The target is a bacterial polymerase beta nucleotidyltransferase domain-containing protein.

Target sequence: MFKKDTRKILKKLNISLIYLFGSSIIGIQRAESDIDIGVVFEKPEGIKNTMILFEELYQSLSQDFPDRDLDIVFLDFAPLTLQFEVVTTGKVIYRVSREFEYDYKEKIIKEYIDFKPLLDVQDQILLERI

Starting minibinder sequence: PSEFEILVQQSIRAIYNEDNERAEELFKELMVALREKHAEDVKNGADPRIIRYGKSVLREWDEAGGKAFPAEMSRVVFRLSKKYGIKLQD

Predicted starting complex, target first:
Amino acid sequence: MFKKDTRKILKKLNISLIYLFGSSIIGIQRAESDIDIGVVFEKPEGIKNTMILFEELYQSLSQDFPDRDLDIVFLDFAPLTLQFEVVTTGKVIYRVSREFEYDYKEKIIKEYIDFKPLLDVQDQILLERI
Amino acid sequence: PSEFEILVQQSIRAIYNEDNERAEELFKELMVALREKHAEDVKNGADPRIIRYGKSVLREWDEAGGKAFPAEMSRVVFRLSKKYGIKLQD
């Protein structure tokens, strides 16, 4: 659970969800591995300068994960396949509401299902050319 | 400062100034420099966390055909600055 100061920054930046994913979810972490953190904003369309956001978020979140390197991913701008992996295998560690969490997860799963037939067609074309 | 460090600093500045065309050009140069820097880090036995991250970035870059979205560029440039302790210009 995040410290009080970190939660203030999360609210200031209008962050709606934070996922923990990757090796951190498997429960077998190596001390040398980065902690994979996925971030979802309430209104990503208004974001223009992600460098400022990375800097502010990294400093705030590092308080809650001392002695570990963080890899912060803005899921709104990540590939759909990564977003699908995160919502289906990741752990929510911050949410503004369960409604937002379920809406986001449902949106990503629906988008992935629409996308997957196109992926399967591409794979079939590749296999036919071998 | 090395060419690699200069490119990280210039990339941070371009992204901070929202100069996306410049940032994209710099990012391509940075990936070339990172490949050389990574090879040096492996040879010299650098911190395993630095080596692992460099390997991961180069793999993703190669798999993407030498392309990255603006948010991915910002993420990589920011992470490189933290891994190598490269500070933003005052």

Every structure here is computed, and every statement about binding is inferred from those models rather than measured.

The first step swaps the binder's arginine 52 to glutamate. Arg52, in helix 3, lies against target Glu32 and forms a salt bridge with it. With this swap, affinity for the target is predicted to decrease. The variant cannot be placed reliably on the target, plausibly because an attraction to Glu32 becomes a repulsion. The starting design remains the parent sequence, on which further swaps are made.

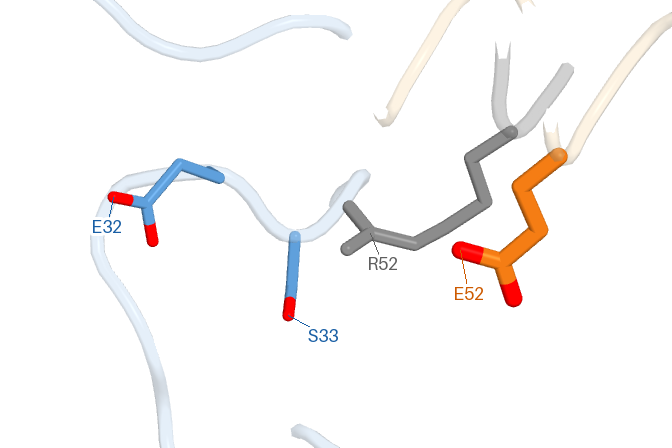
Arginine 52 to glutamate beside target Glu32 and Ser33, with the old side chain gray, the new one orange and target residues blue. Only one of the repeated predictions is pictured each time, with dashes for its possible hydrogen bonds; a bond that most other predictions lack is treated as absent in the text.

The next step pairs proline 48 to valine with arginine 75 to lysine. Pro48, in helix 3, touches target Glu32, while Arg75, in helix 4, rests on target Phe54 and Val73 and pairs with Asp71. Predicted affinity worsens, and neither swap is kept. No dependable binding mode emerges. Lysine retains the charge but lacks arginine's flat guanidinium group, which may matter, though the loss of proline could also be responsible.

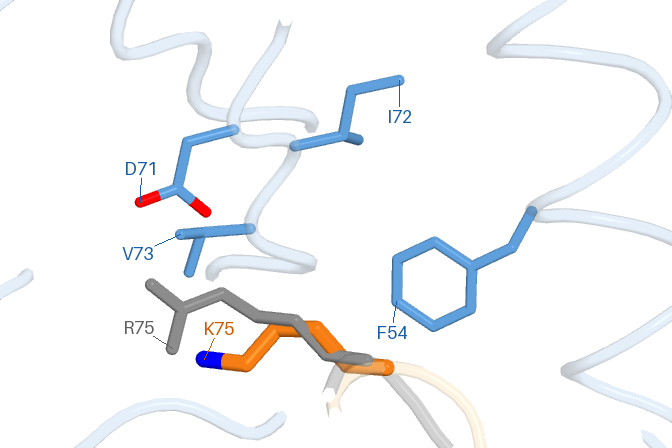
Arginine 75 to lysine, with target Phe54, Asp71, Ile72 and Val73.

Lysine 83 to alanine alters a helix 4 residue that forms salt bridges with target Asp34 and Asp69. This binder is predicted to underperform the parent sequence by a wide margin and is set aside. Its placement is uncertain. Alanine cannot pair with a carboxylate, and the interface as it stands seems to depend on that attraction.

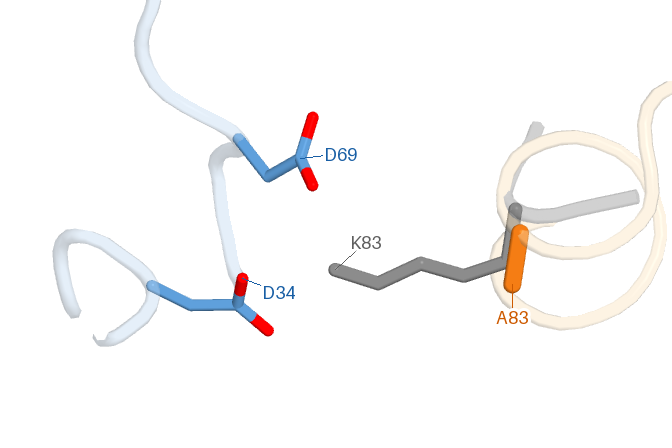
Lysine 83 to alanine, with target Asp34 and Asp69.

Arginine 52 to tyrosine comes together with arginine 79 to glutamate. Arg52 pairs with target Glu32. Arg79, in helix 4, bridges to target Asp34 and Asp71 and hydrogen-bonds to the backbone of Leu70. When both are swapped, affinity is expected to fall sharply, so the parent sequence stands. The model finds no convincing arrangement. A carboxylate among the target's aspartates is a likely liability, but its effect cannot be separated from that of the tyrosine.

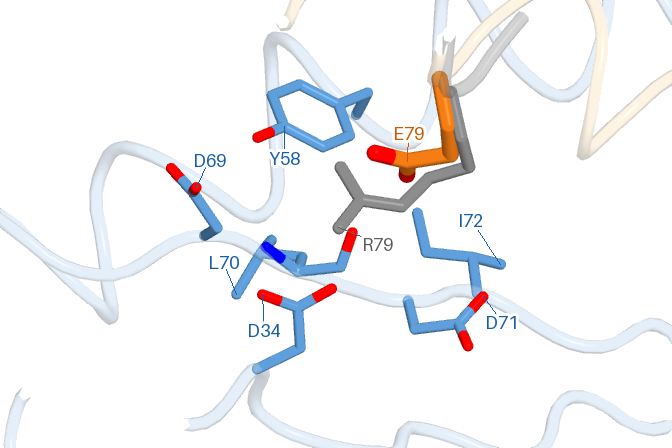
Arginine 79 to glutamate, with the variant overlaid on the parent's pose near target Asp34, Asp69, Leu70 and Asp71.

In helix 1, isoleucine 12 to tyrosine replaces a side chain that only grazes target Met51. Predicted affinity improves greatly, and the variant becomes the parent sequence. Tyr12 lies against target Met51 and Glu55 and hydrogen-bonds to the latter. Elsewhere, binder Glu18 gains contact with target Asn49, and binder Ala71 and Ser74 with target Thr50. The longer side chain apparently suits this mixed surface, offering a ring to the methionine and a hydroxyl to the carboxylate.

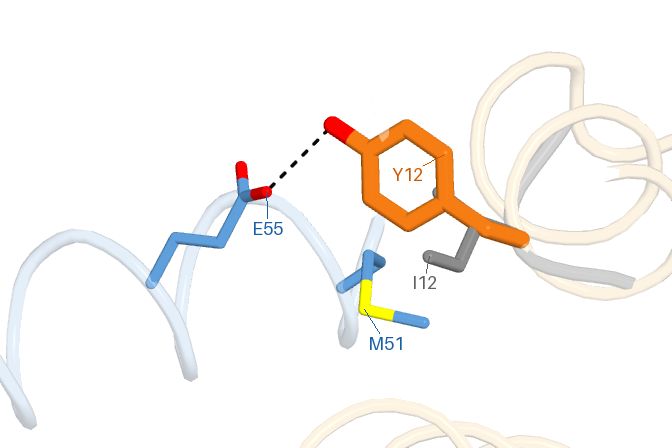
Isoleucine 12 to tyrosine, with target Met51 and Glu55.

One helical turn along, isoleucine 15 to leucine changes another neighbor of target Met51. The binder with leucine is predicted to outbind the parent sequence and takes its place. Leu15 touches the same methionine, while binder Lys83 loses its salt bridge to target Asp69. These contacts do not explain the gain, although leucine's different branching and greater preference for helices may contribute.

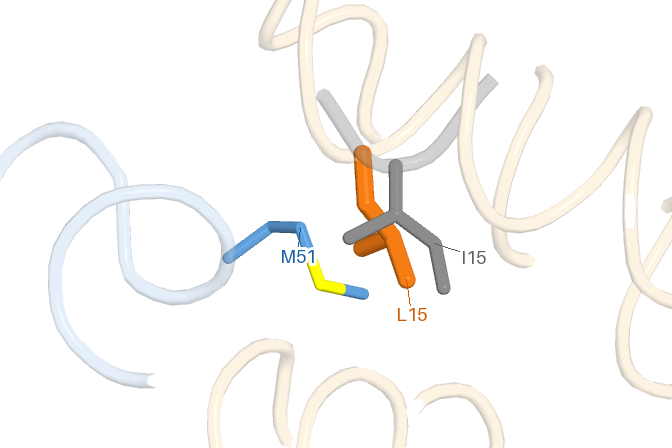
Isoleucine 15 to leucine, with target Met51.

Lysine 83 to glutamate reverses the charge of a residue now paired only with target Asp34. In this case computed affinity stays about the same, and lysine is retained. Glu83 has no lasting partner, and binder Arg79 loses its hold on target Asp71. The contrast with the earlier alanine swap suggests that the revised helix 1 makes the binder less reliant on position 83.

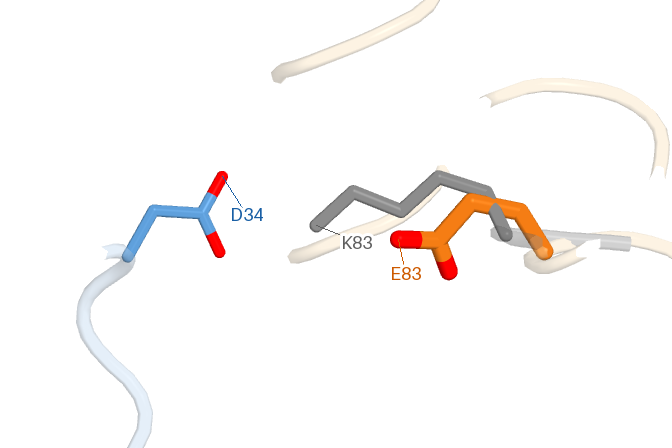
Lysine 83 to glutamate, with target Asp34.

Serine 74 to isoleucine acts on helix 4, where the serine nestles against target Thr50, Met51 and Phe54 and hydrogen-bonds to Thr50 and the Met51 backbone. Modelled affinity worsens greatly, and the swap is dropped. Ile74 touches the same residues without the hydrogen bonds. Binder Lys83 regains target Asp69, but binder Pro70 and Ala71 lose target Thr50, and binder Arg75 loses target Val73. A bulky, branched group probably crowds a site that suits a small hydroxyl.

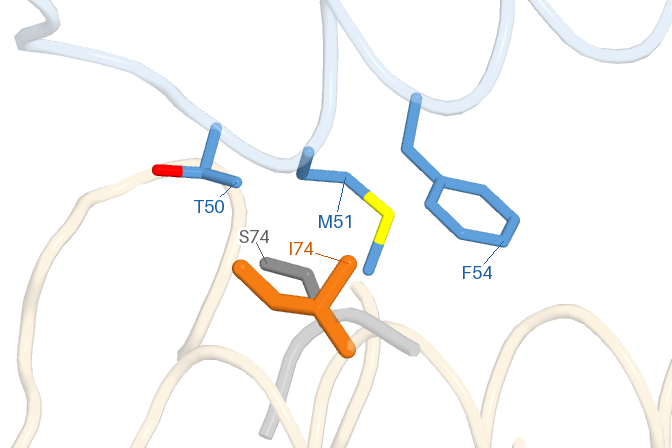
Serine 74 to isoleucine, with target Thr50, Met51 and Phe54.

The following step combines serine 74 to isoleucine with arginine 75 to leucine. The serine bonds to target Thr50 and Met51, and the arginine meets target Phe54, Val73 and Asp71. This binder is predicted to fall far short of the parent sequence and is not kept. It has no well-defined position on the target. Since Ile74 alone produces a large predicted loss, little can be concluded about Leu75.

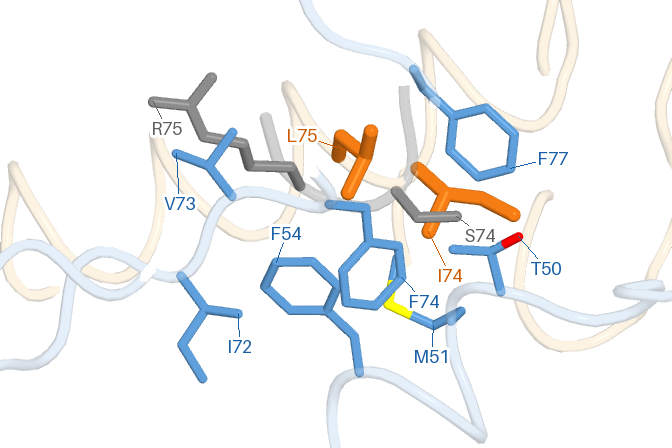
Serine 74 to isoleucine and arginine 75 to leucine, near target Thr50, Met51, Phe54 and Val73.

Glutamate 18 to alanine is paired with proline 70 to glutamate. Glu18, in a loop, touches target Lys48 and hydrogen-bonds to Asn49, while Pro70, in helix 4, bonds to target Thr50 through its own backbone. With these swaps, affinity is expected to hold steady, and the parent sequence is unchanged. Ala18 scarcely reaches Asn49, whereas Glu70 bonds to both the side chain and backbone of Thr50, and binder Phe78 gains contact with target Met51. The gains and losses may cancel.

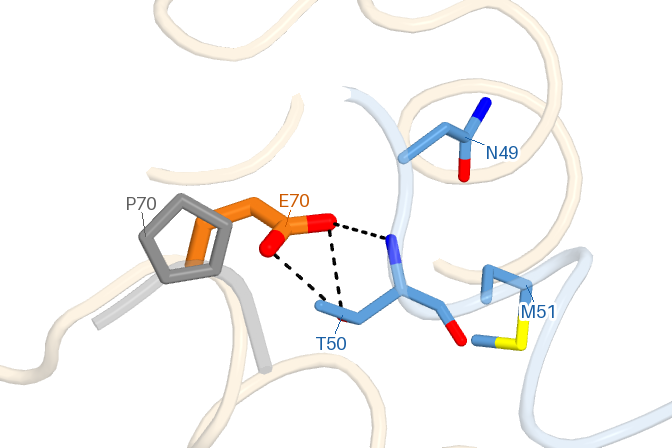
Proline 70 to glutamate, with target Asn49, Thr50 and Met51.

Next come serine 56 to lysine and phenylalanine 69 to asparagine. Ser56, in helix 3, has no regular contact with the target, and Phe69, in a loop, just brushes target Phe77. Predicted affinity improves, and both swaps enter the parent sequence. Lys56 forms salt bridges with target Asp36 and Asp71, and Asn69 hydrogen-bonds to the Phe77 backbone. Binder Lys83 recovers target Asp69, while binder Arg79 no longer rests against Asp71. Either the added charge at the acidic patch or the new backbone bond could account for the gain.

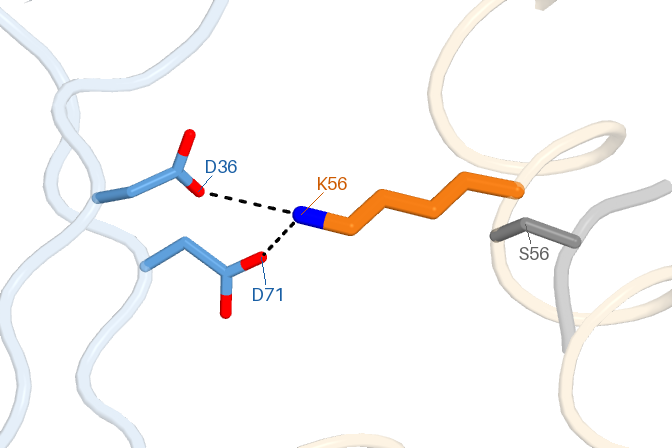
Serine 56 to lysine, with target Asp36 and Asp71.

Aspartate 90 to arginine changes the binder's C-terminal residue, which has no consistent partner. The variant is predicted to match the parent sequence and is not carried forward. Arg90 forms a salt bridge with target Glu55, while binder Ala71 loses touch with target Phe74. An ion pair made from a presumably mobile chain end may barely repay the cost of ordering it.

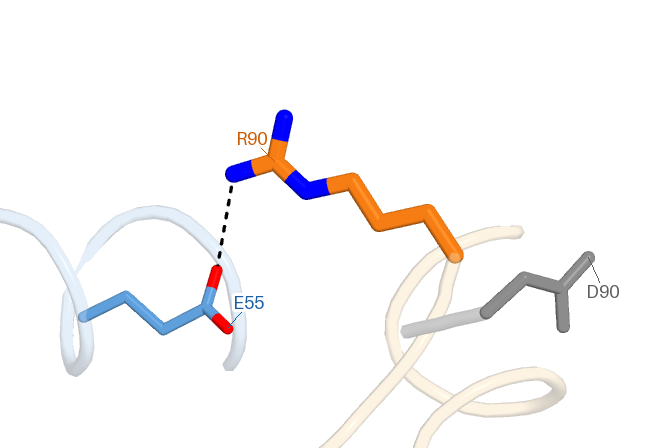
Aspartate 90 to arginine near target Glu55, with the parent binder overlaid on the new pose.

Proline 70 to glutamine accompanies arginine 79 to lysine. The Pro70 backbone bonds to target Thr50, and Arg79 engages target Asp34 and the Leu70 backbone. Given both swaps, affinity is expected to stay put, and neither is adopted. Gln70 keeps the backbone bond and adds further hydrogen bonds to Thr50, while Lys79 preserves arginine's polar contacts and lies against target Leu70 and Asp71. The extra hydrogen bonds may simply replace ones made with water.

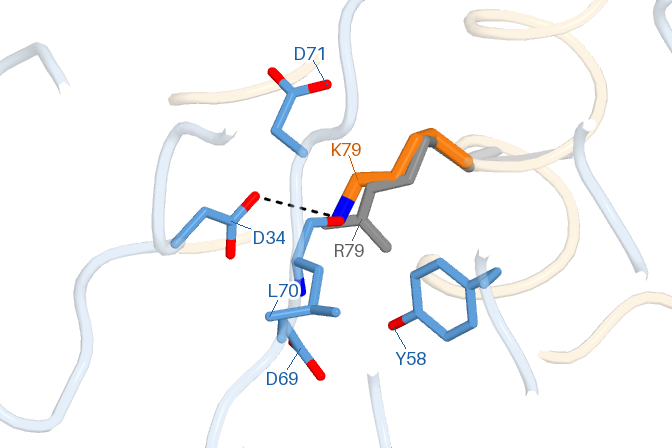
Arginine 79 to lysine, with target Asp34, Tyr58, Asp69, Leu70 and Asp71.

Arginine 49 to aspartate reverses a charge in helix 3 that makes only glancing contact with target Glu32. Computed affinity is maintained, and the parent sequence stays. Asp49 sits near the like charges of target Asp34 and Asp69, and contact with target Met51 passes from binder Val77 to Phe78. Solvent may screen the repulsion at what appears to be the rim of the interface.

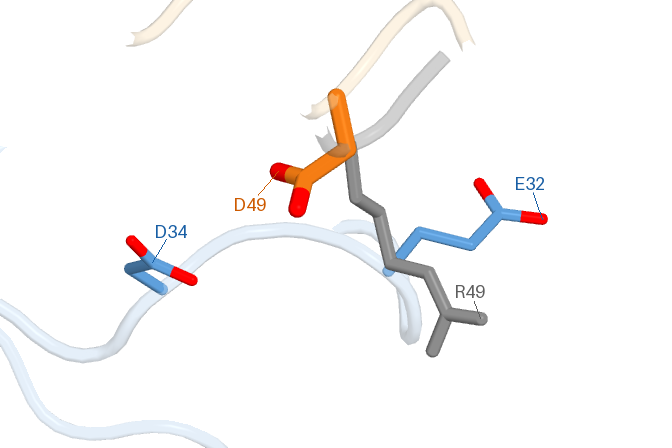
Arginine 49 to aspartate, with target Glu32 and Asp34.

Asparagine 20 to tyrosine is combined with arginine 79 to isoleucine. Asn20, in helix 2, makes no persistent contact, while Arg79 holds target Asp34 and the Leu70 backbone. The binder with both swaps is predicted to outbind the parent sequence and replaces it. Tyr20 hydrogen-bonds to the backbone of target Lys48, and Ile79 gives up the polar contacts to lie against target Phe54 and Asp71. Covering the phenyl ring may compensate for the lost salt bridge, but neither swap can be credited alone.

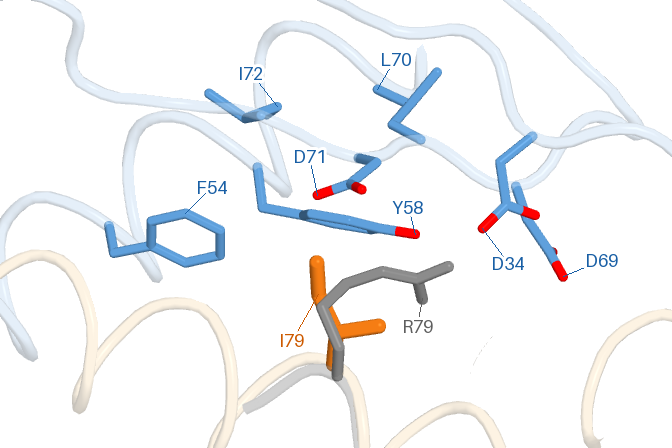
Arginine 79 to isoleucine, near target Asp34, Phe54, Tyr58, Leu70 and Asp71.

Another step joins tyrosine 16 to arginine with arginine 75 to glutamine. Tyr16, in helix 1, rests on target Ile52 and bonds through its backbone to target Asn49, while Arg75 meets target Phe54, Val73 and Asp71. With this pair, predicted affinity remains about level, and the parent sequence is retained. Arg16 keeps the tyrosine's contacts and adds a salt bridge to target Glu55. Gln75 keeps the packing but trades Asp71 for a hydrogen bond to the backbone of target Phe74. Binder Arg49 gains target Asp69 as binder Lys56 loses target Asp36, so the exchanges plausibly balance.

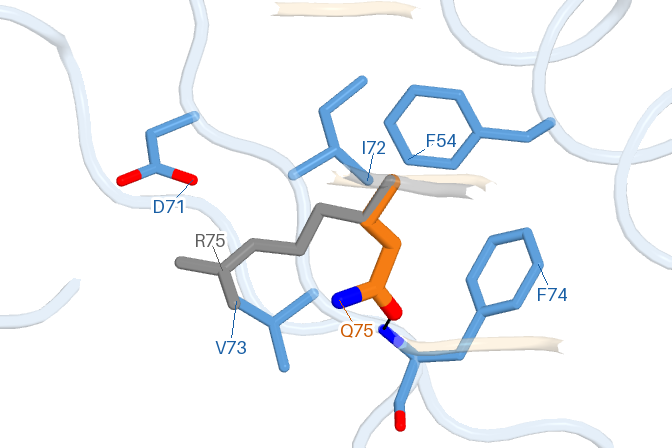
Arginine 75 to glutamine, with target Phe54, Asp71, Ile72, Val73 and Phe74.

The best design of the series carries Tyr12, Leu15, Tyr20, Lys56, Asn69 and Ile79. Its interface is modelled with confidence, and it is predicted to bind far better than the starting design.

Final sequence: PSEFEILVQQSYRALYNEDYERAEELFKELMVALREKHAEDVKNGADPRIIRYGKKVLREWDEAGGKANPAEMSRVVFILSKKYGIKLQD

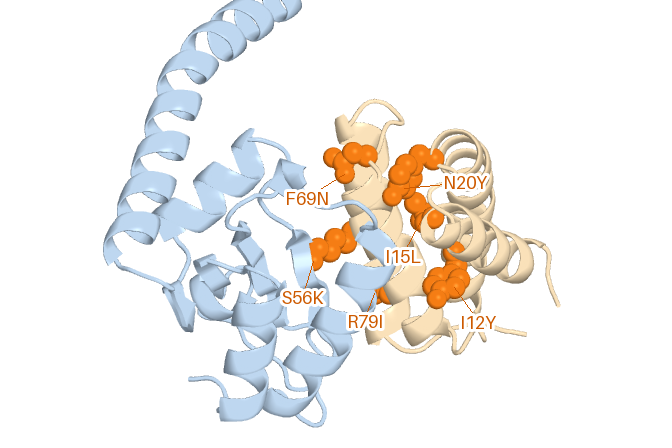
The final complex, with the target pale blue, the binder pale orange and the side chains that differ from the start as orange spheres.

The predictions favor a binder that closes helices 1 and 4 around the target's stretch from Thr50 to Tyr58. Binder Tyr12, Leu15, Val77 and Phe78 gather around target Met51, with the clearest gain coming from a ring at position 12 whose hydroxyl reaches target Glu55. Position 74 is best left as a small, hydrogen-bonding serine. At the edges, binder Tyr20 and Asn69 offer hydrogen bonds to the target's backbone, though each is tested only alongside another swap.

Toward the target's acidic patch of Asp34, Asp36, Asp69 and Asp71, the favored design presents Lys56, Arg75 and Lys83. Individual charges appear to matter less once the rest of the interface is well developed, and position 79 can then hold a basic residue or an isoleucine against target Phe54. The predictions argue against branched bulk at position 74 and, in the starting background, against an acid at 52, possibly an acid at 79, and removal of Lys83. An added salt bridge at the chain end brings no predicted benefit.